# Reading a nanobody interface with acetolactate synthase, mutation by mutation

The target is an acetolactate synthase from Rhodobacterales, or possibly one domain of it. Its site spans several strands, the surrounding loops and part of a helix.

Target sequence: MAPAPALYATTAVDAIRTPSGLTVTFHDVVTDAPGLGLAYRFRFVAPDLDPAADYVTTEADLVWLCHAFALPRLAEIGPAPDRIMISLADRPVPFGETAPEAVQFFEAYALQGTECVWQGF

The binder is a 126-residue nanobody that starts as: QVQLVESGGGLVQAGGSLRLSCAASGRTSSLRGMGWFRQAQGKEREFVATIFRAGGDTYYTNSVKGRFTISRDDATNTVYLQMNSLKPEDTAIYYCAAQSGRGSGKIFSDKSYDYWGQGTQVTVSS

The predicted pose of the binder on its target:
């Protein structure tokens, strides 16, 4: 029997207010291992996300969501991931689809001790 | 302040393969992603594939999934597009494009890409 999908189905969808004042809701967690190791992808929806949003402000919200939302929930998902992806979109987007009209920002982090450390090339 | 140089285009028969290369130079550390668009004669430029700085994630337009693979070589700042099982419908000018960290959040729209190469022709004949 597969583990219960409690991370997706049993959590009430409460609004989260980020440090920049953006209202977001948690959408889901997607797990995959696309050749760069195990990834846990925490996906959030913010209908008011501006396509021209300031990068510094948006990245600060993403890393905050990694620390405030993703880190405390990692043990419920499975083994320690190689990557934590935090994504923010103005609408729900099916995983794997591009959705060119959607506003989307995301970043990758490595778990280093108790911190999300930016992981990019 | 970023230059993109494509290579690897050409003429190939249907079912064949080509590998496109895009060498990036300049202030490449500011890029959010690099990828490929294509424009067939008489059509609008369309997204093909991108590889993002964030985790090396890759995305593809549906018509090329399973046939095309985008990859990056960190040592040479070069992005590749391996195109297999080519079809006449793949005939187009292929453009390398790069997205700055300050671009539009519509990250699959060509409007979010700040830097463009000159293009390389791919022609697939039967």
């Amino acid at each position: 029997m597969a583990p219960a999908p409690a991370l997706y189905a049993t959590t009430a969808v409460d609004a989260i207010r980020t440090p920049s004042g953006l209202t977001v809701t948690f959408h889901d967690v997607v797990t995959d291992a696309p050749g760069l190791g195990l990834a846990y992808r925490f996906r959030f929806v913010a209908p008011d996300l501006d396509p021209a949003a300031d990068y510094v402000t948006t990245e600060a919200d993403l890393v905050w969501l990694c620390h405030a939302f993703a880190l405390p929930r990692l043990a419920e998902i499975g083994p320690a991931p190689d990557r934590i992806m935090i994504s923010l979109a103005d609408r729900p987007v099916p995983f794997g689809e591009t959705a060119p009209e959607a506003v989307q920002f995301f970043e990758a982090y490595a778990l280093q001790g108790t911190e999300c450390v930016w992981q990019g090339f | 302040q970023v230059q993109l140089v494509e290579s690897g285009g050409g003429l190939v028969q249907a079912g064949g393969s080509l590998r496109l290369s895009c060498a990036a130079s300049g202030r490449t550390s500011s890029l959010r992603g690099m990828g490929w668009f294509r424009q067939a004669q008489g059509k609008e430029r369309e997204f093909v594939a991108t590889i993002f700085r964030a985790g090396g994630d890759t995305y593809y337009t549906n018509s090329v999934k399973g046939r095309f693979t985008i990859s990056r070589d960190d040592a040479t700042n070069t992005v590749y597009l391996q195109m297999n099982s080519l079809k006449p419908e793949d005939t187009a000018i292929y453009y390398c494009a790069a997205q700055s960290g300050r671009g539009s959040g519509k990250i699959f729209s060509d409007k979010s890409y700040d830097y463009w190469g000159q293009g390389t022709q791919v022609t697939v004949s039967s």

All structures and binding effects here are computed rather than measured, so they may be mistaken. Numbering runs sequentially along each chain, not by an antibody scheme. Each variant is compared with the parent sequence, the best design so far, which changes only when a variant improves on it.

## F to V at position 52 and R to S at position 53

After these two CDR2 mutations, how well does the nanobody bind? Probably far less well. In the parent, F52 rests on target F106, while R53 lies against target W118 and F121 and hydrogen bonds to the latter's backbone. The variant has no reliable placement on the target. Both side chains shrink together, so neither can be blamed alone.

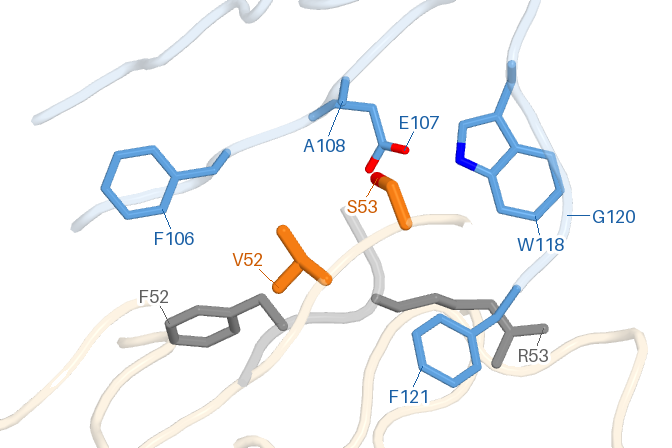
F to V at position 52 and R to S at position 53, with old side chains gray, new ones orange, and target residues including F106, W118 and F121 blue. The close-ups each come from a single predicted structure, whose polar contacts are dashed; only those that persist from model to model count as bonds in the text.

## G to A at position 105

Would G to A at position 105 be worth keeping? No, predicted binding falls sharply. This CDR3 glycine makes backbone-to-backbone hydrogen bonds with target P51 and Q104, and with alanine no convincing complex forms. Such a close approach may leave no room for a methyl group.

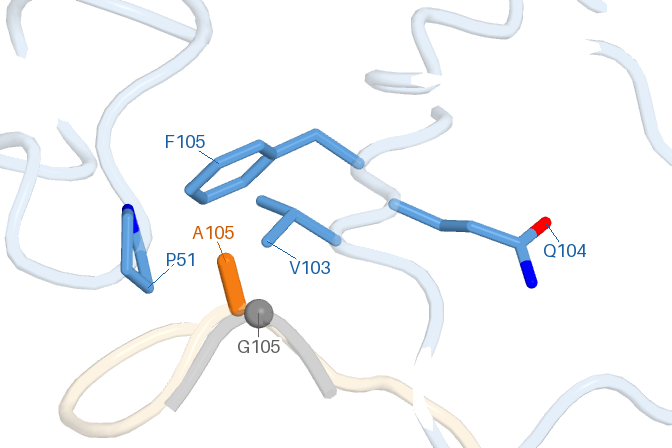
G to A at position 105, beside target P51, V103, Q104 and F105.

## F to Y at position 108

If the parent sequence acquires F to Y at position 108, which way does binding move? Most likely steeply downward. The CDR3 phenylalanine sits against target T98 and P100, whereas the variant's binding mode is uncertain. The added hydroxyl may be hard to accommodate against that loop.

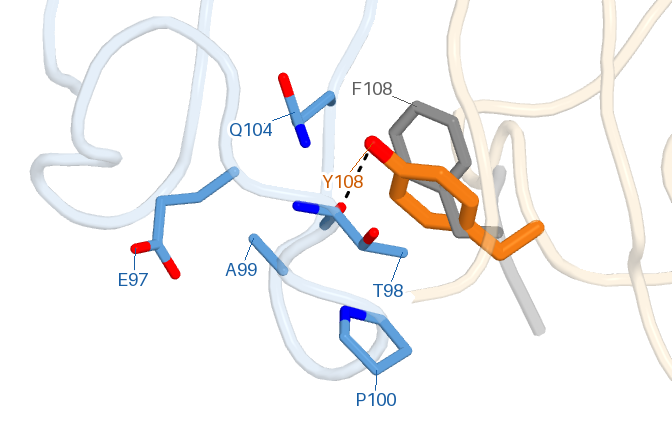
F to Y at position 108, near target T98, A99 and P100.

## A to H at position 54

What is the predicted effect of A to H at position 54? Strongly negative. Alanine in CDR2 fits against target F106 and E107, while histidine meets M85 and A108 instead. Binder R53 gains a salt bridge to target E107, but hydrogen bonds to target F121 and R83 disappear. The larger ring plausibly displaces the loop.

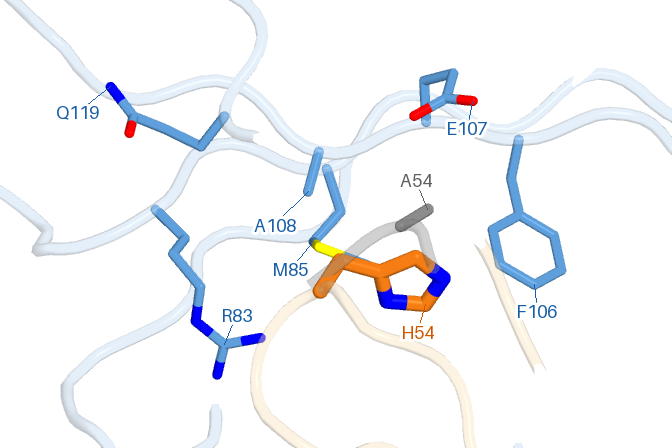
A to H at position 54, among target M85, F106, E107 and A108.

## G to Y at position 56

Keep or toss G to Y at position 56? Keep, as predicted binding improves. Glycine in CDR2 only grazes target L36 and F121, but tyrosine settles against both. Covering these hydrophobic side chains seems to outweigh the losses elsewhere, including binder D57's salt bridge to target R83. This variant becomes the parent sequence.

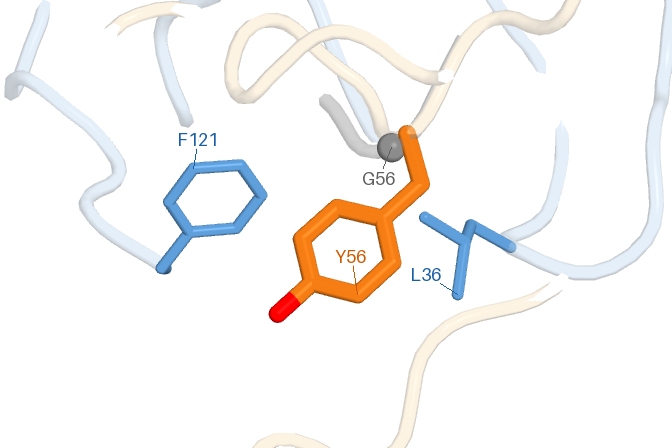
G to Y at position 56, with target L36 and F121.

## Y to V at position 56 and F to S at position 108

How well does the nanobody bind after this pair of mutations? Probably much less well. The parent's Y56 covers target L36 and F121, and its F108 touches target T98. Without the two rings, no dependable pose emerges, though either loss could be responsible.

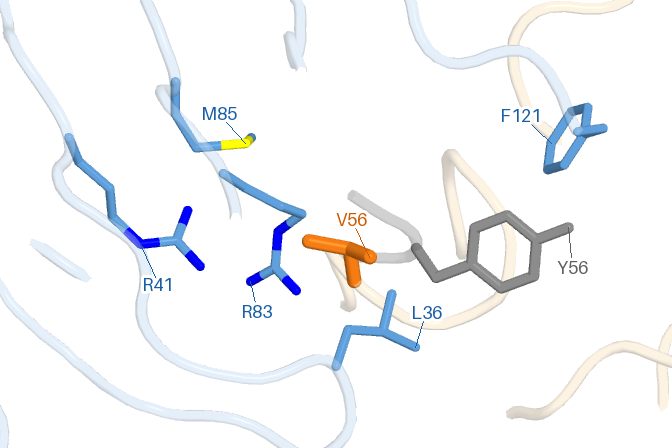
Y to V at position 56, with the variant laid onto the earlier design's pose near target L36 and F121.

## Y to D at position 56 and Y to S at position 59

Would these two mutations be worth adopting? No, binding is expected to decline greatly. They remove Y56 from target L36 and F121, and Y59 from target G96 and F106, leaving the placement unresolved. A carboxylate probably suits the hydrophobic patch poorly, but this pair does not isolate its effect.

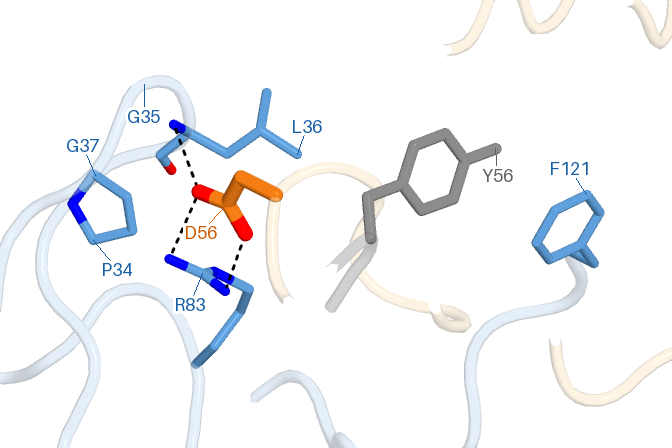
Y to D at position 56, near target L36, R83 and F121.

## G to K at position 101

Suppose the parent takes on G to K at position 101: where does binding go? Downward, most likely. The CDR3 glycine hardly reaches target Y55. Lysine adds backbone hydrogen bonds to target Y55 and V56 and a salt bridge to E59, while binder R53 loses its bridge to target E107. These contacts do not readily explain the decline.

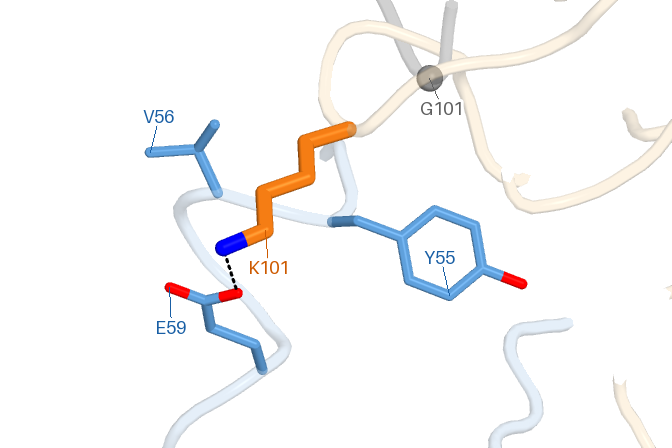
G to K at position 101, beside target Y55, V56 and E59.

## R to A at position 53

What is the computed effect of R to A at position 53? Positive. Arginine pairs with target E107 and leans on W118, G120 and F121, whereas alanine keeps only G120 and F121. Binder Y59 also gains contact with target E97, and binder R102 with target V56. The long, charged side chain may cost more to confine than it returns. Alanine joins Y56 in the parent sequence.

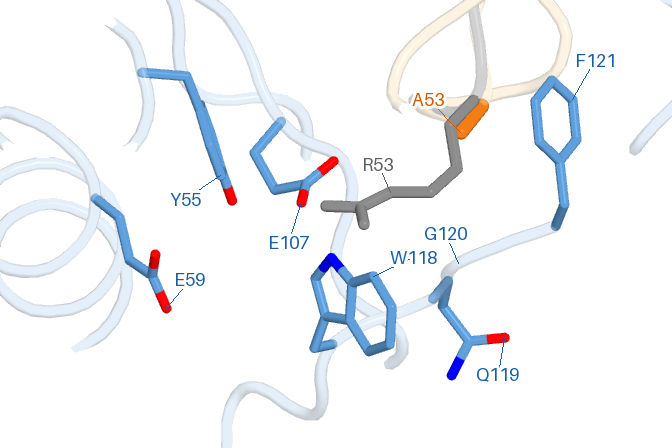
R to A at position 53, near target E107, W118, G120 and F121.

## R to K at position 32 and G to L at position 55

Should this pair be kept or tossed? Kept, since modelled binding improves. In CDR1, lysine retains arginine's contact with target Y55 and its salt bridge to E107, and adds a bridge to E59. In CDR2, where glycine makes little contact, leucine nestles among target A39, R41, R83, M85 and A108. Either charge pairing or fuller packing could account for the gain, and both mutations enter the parent sequence.

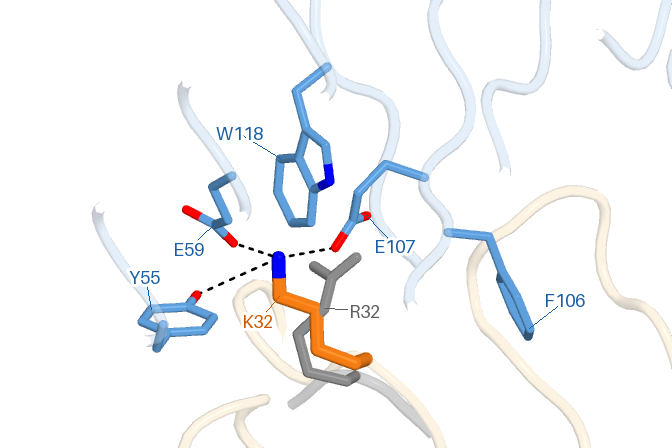
R to K at position 32, with target Y55, E59 and E107.

## G to M at position 101

After G to M at position 101, how well does the nanobody bind? Probably about as well as before. Glycine only skims target Y55, and methionine finds no lasting partner, so glycine stays. Since a long side chain is tolerated, lysine's penalty may come from its charge or the rearrangement that accompanies it.

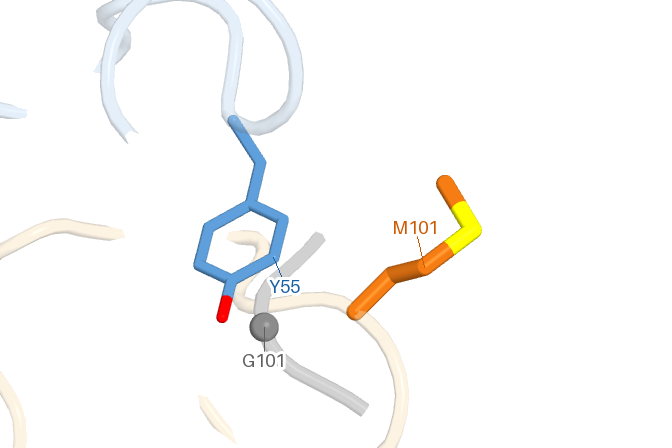
G to M at position 101, near target Y55.

## F to L at position 52

Is F to L at position 52 worth keeping? No, predicted binding declines. Both residues touch target F106, though binder Y59 loses contact with target T98 in the variant. An aromatic ring may match F106 better than a branched side chain, which also fits the earlier variant containing valine here.

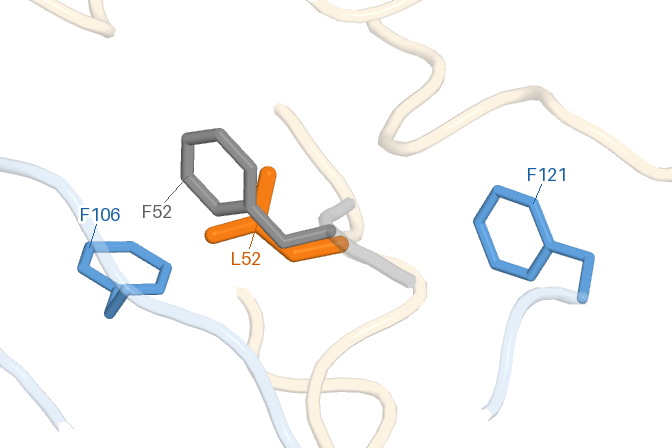
F to L at position 52, beside target F106 and F121.

## Y to N at position 59

Which way would binding move with Y to N at position 59? Probably nowhere. Tyrosine lies along target G96, E97 and T98, which asparagine scarcely reaches, while the backbone of binder Y60 gains a hydrogen bond to target T98. Either the ring contributes little or that bond compensates. The parent keeps tyrosine.

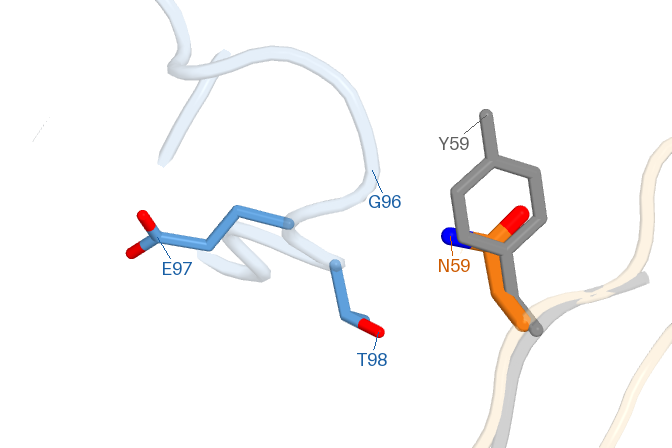
Y to N at position 59, along target G96, E97 and T98.

## L to D at position 55

What effect is L to D at position 55 expected to have? A negative one. Aspartate forms salt bridges with target R41 and R83 and still touches M85, but gives up leucine's contacts with target A39 and A108. Stripping water from a carboxylate may cost more than the bridges repay.

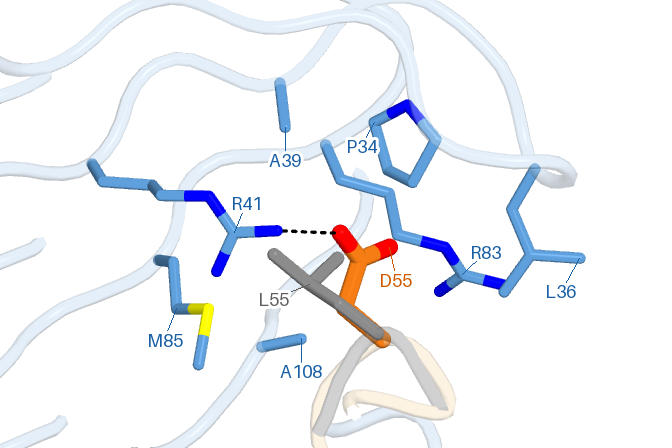
L to D at position 55, among target A39, R41, R83, M85 and A108.

## Y to H at position 59

Keep or toss Y to H at position 59? Either, as predicted binding barely changes. Histidine trades tyrosine's spread across target G96, E97 and T98 for packing and a hydrogen bond at T98, and binder F108 regains target P100. The exchange appears even, and tyrosine remains.

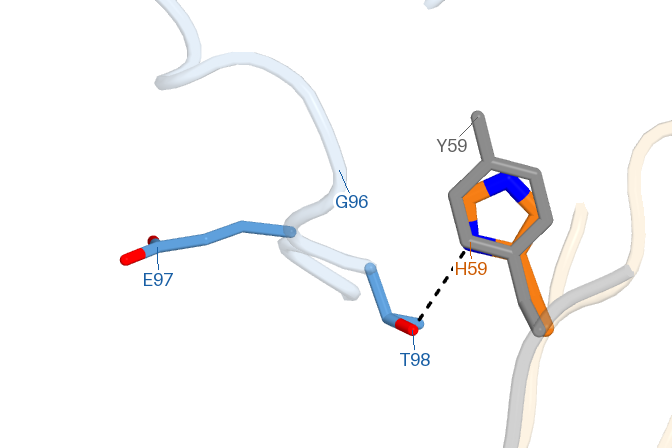
Y to H at position 59, beside target G96, E97 and T98.

## L to F at position 55

How well does the nanobody bind after L to F at position 55? Probably less well. Phenylalanine keeps all of leucine's partners and also reaches target P34 and I84, so lost contacts are not the explanation. The ring may be too bulky or rigid to sit comfortably here.

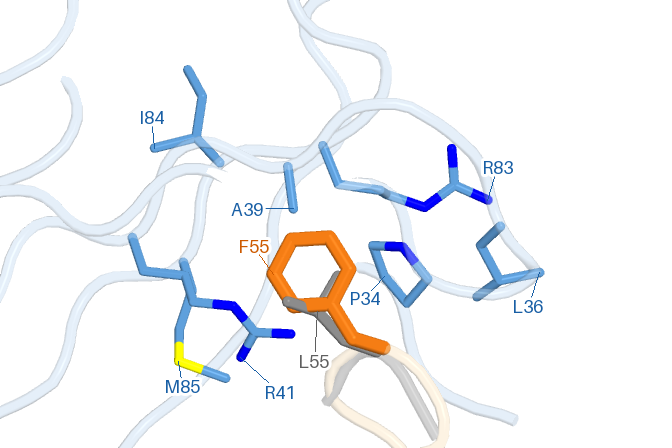
L to F at position 55, among target P34, R41, R83, I84 and M85.

## S to V at position 29 and S to Q at position 104

Would these two mutations earn a place? No, computed binding worsens. S29 in CDR1 brushes target W118, G120 and F121, while valine holds no stable contact. In CDR3, position 104 swaps a faint touch on target P51 for one on A52. Binder L31 also exchanges packing on target F121 for a backbone hydrogen bond. That shift might matter, but the cause is unclear.

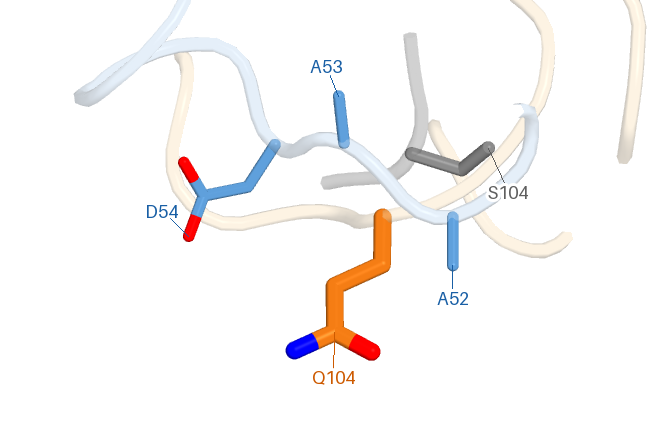
S to Q at position 104, with the old binder laid onto the new pose near target A52, A53 and D54.

## Y to R at position 59

If the parent acquires Y to R at position 59, where does binding go? Most likely it stays flat. Arginine preserves tyrosine's contacts with target G96 and T98 and hydrogen bonds to the backbone of E97. This target loop seems to accept quite different neighbors, and the parent is unchanged.

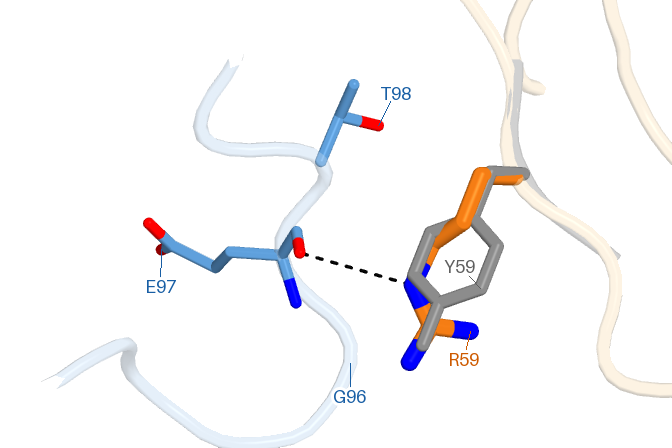
Y to R at position 59, along target G96, E97 and T98.

## The resulting design and what the target asks of it

The best design overall is: QVQLVESGGGLVQAGGSLRLSCAASGRTSSLKGMGWFRQAQGKEREFVATIFAALYDTYYTNSVKGRFTISRDDATNTVYLQMNSLKPEDTAIYYCAAQSGRGSGKIFSDKSYDYWGQGTQVTVSS

It carries R to K at position 32, R to A at position 53, G to L at position 55 and G to Y at position 56. It is predicted to bind far better than the start, with a confidently modelled interface.

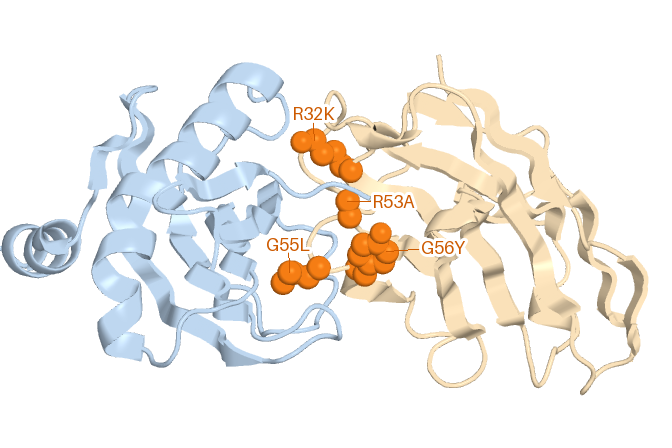
The whole final complex, with the target pale blue, the binder pale orange and side chains that differ from the start as orange spheres.

The predictions favor a closely fitted, largely hydrophobic CDR2. That means aromatic rings at position 52, against target F106, and at position 56, against target L36 and F121, with small alanines at 53 and 54. At position 55, leucine suits the surface around target M85 better than aspartate or phenylalanine, despite the arginines nearby. Lysine at 32 complements target E59 and E107, although its benefit is not separated from that of leucine at 55.

In CDR3, the predictions favor keeping glycine at 105 for backbone pairing and phenylalanine at 108 against target T98. Binder position 59 is more forgiving, accepting asparagine, histidine or arginine. The changes to avoid are added bulk at 54 or 105, a hydroxyl on the ring at 108, lysine at 101 and loss of the ring at 52 or 56. On this surface, an extra contact or salt bridge does not by itself mean better predicted binding.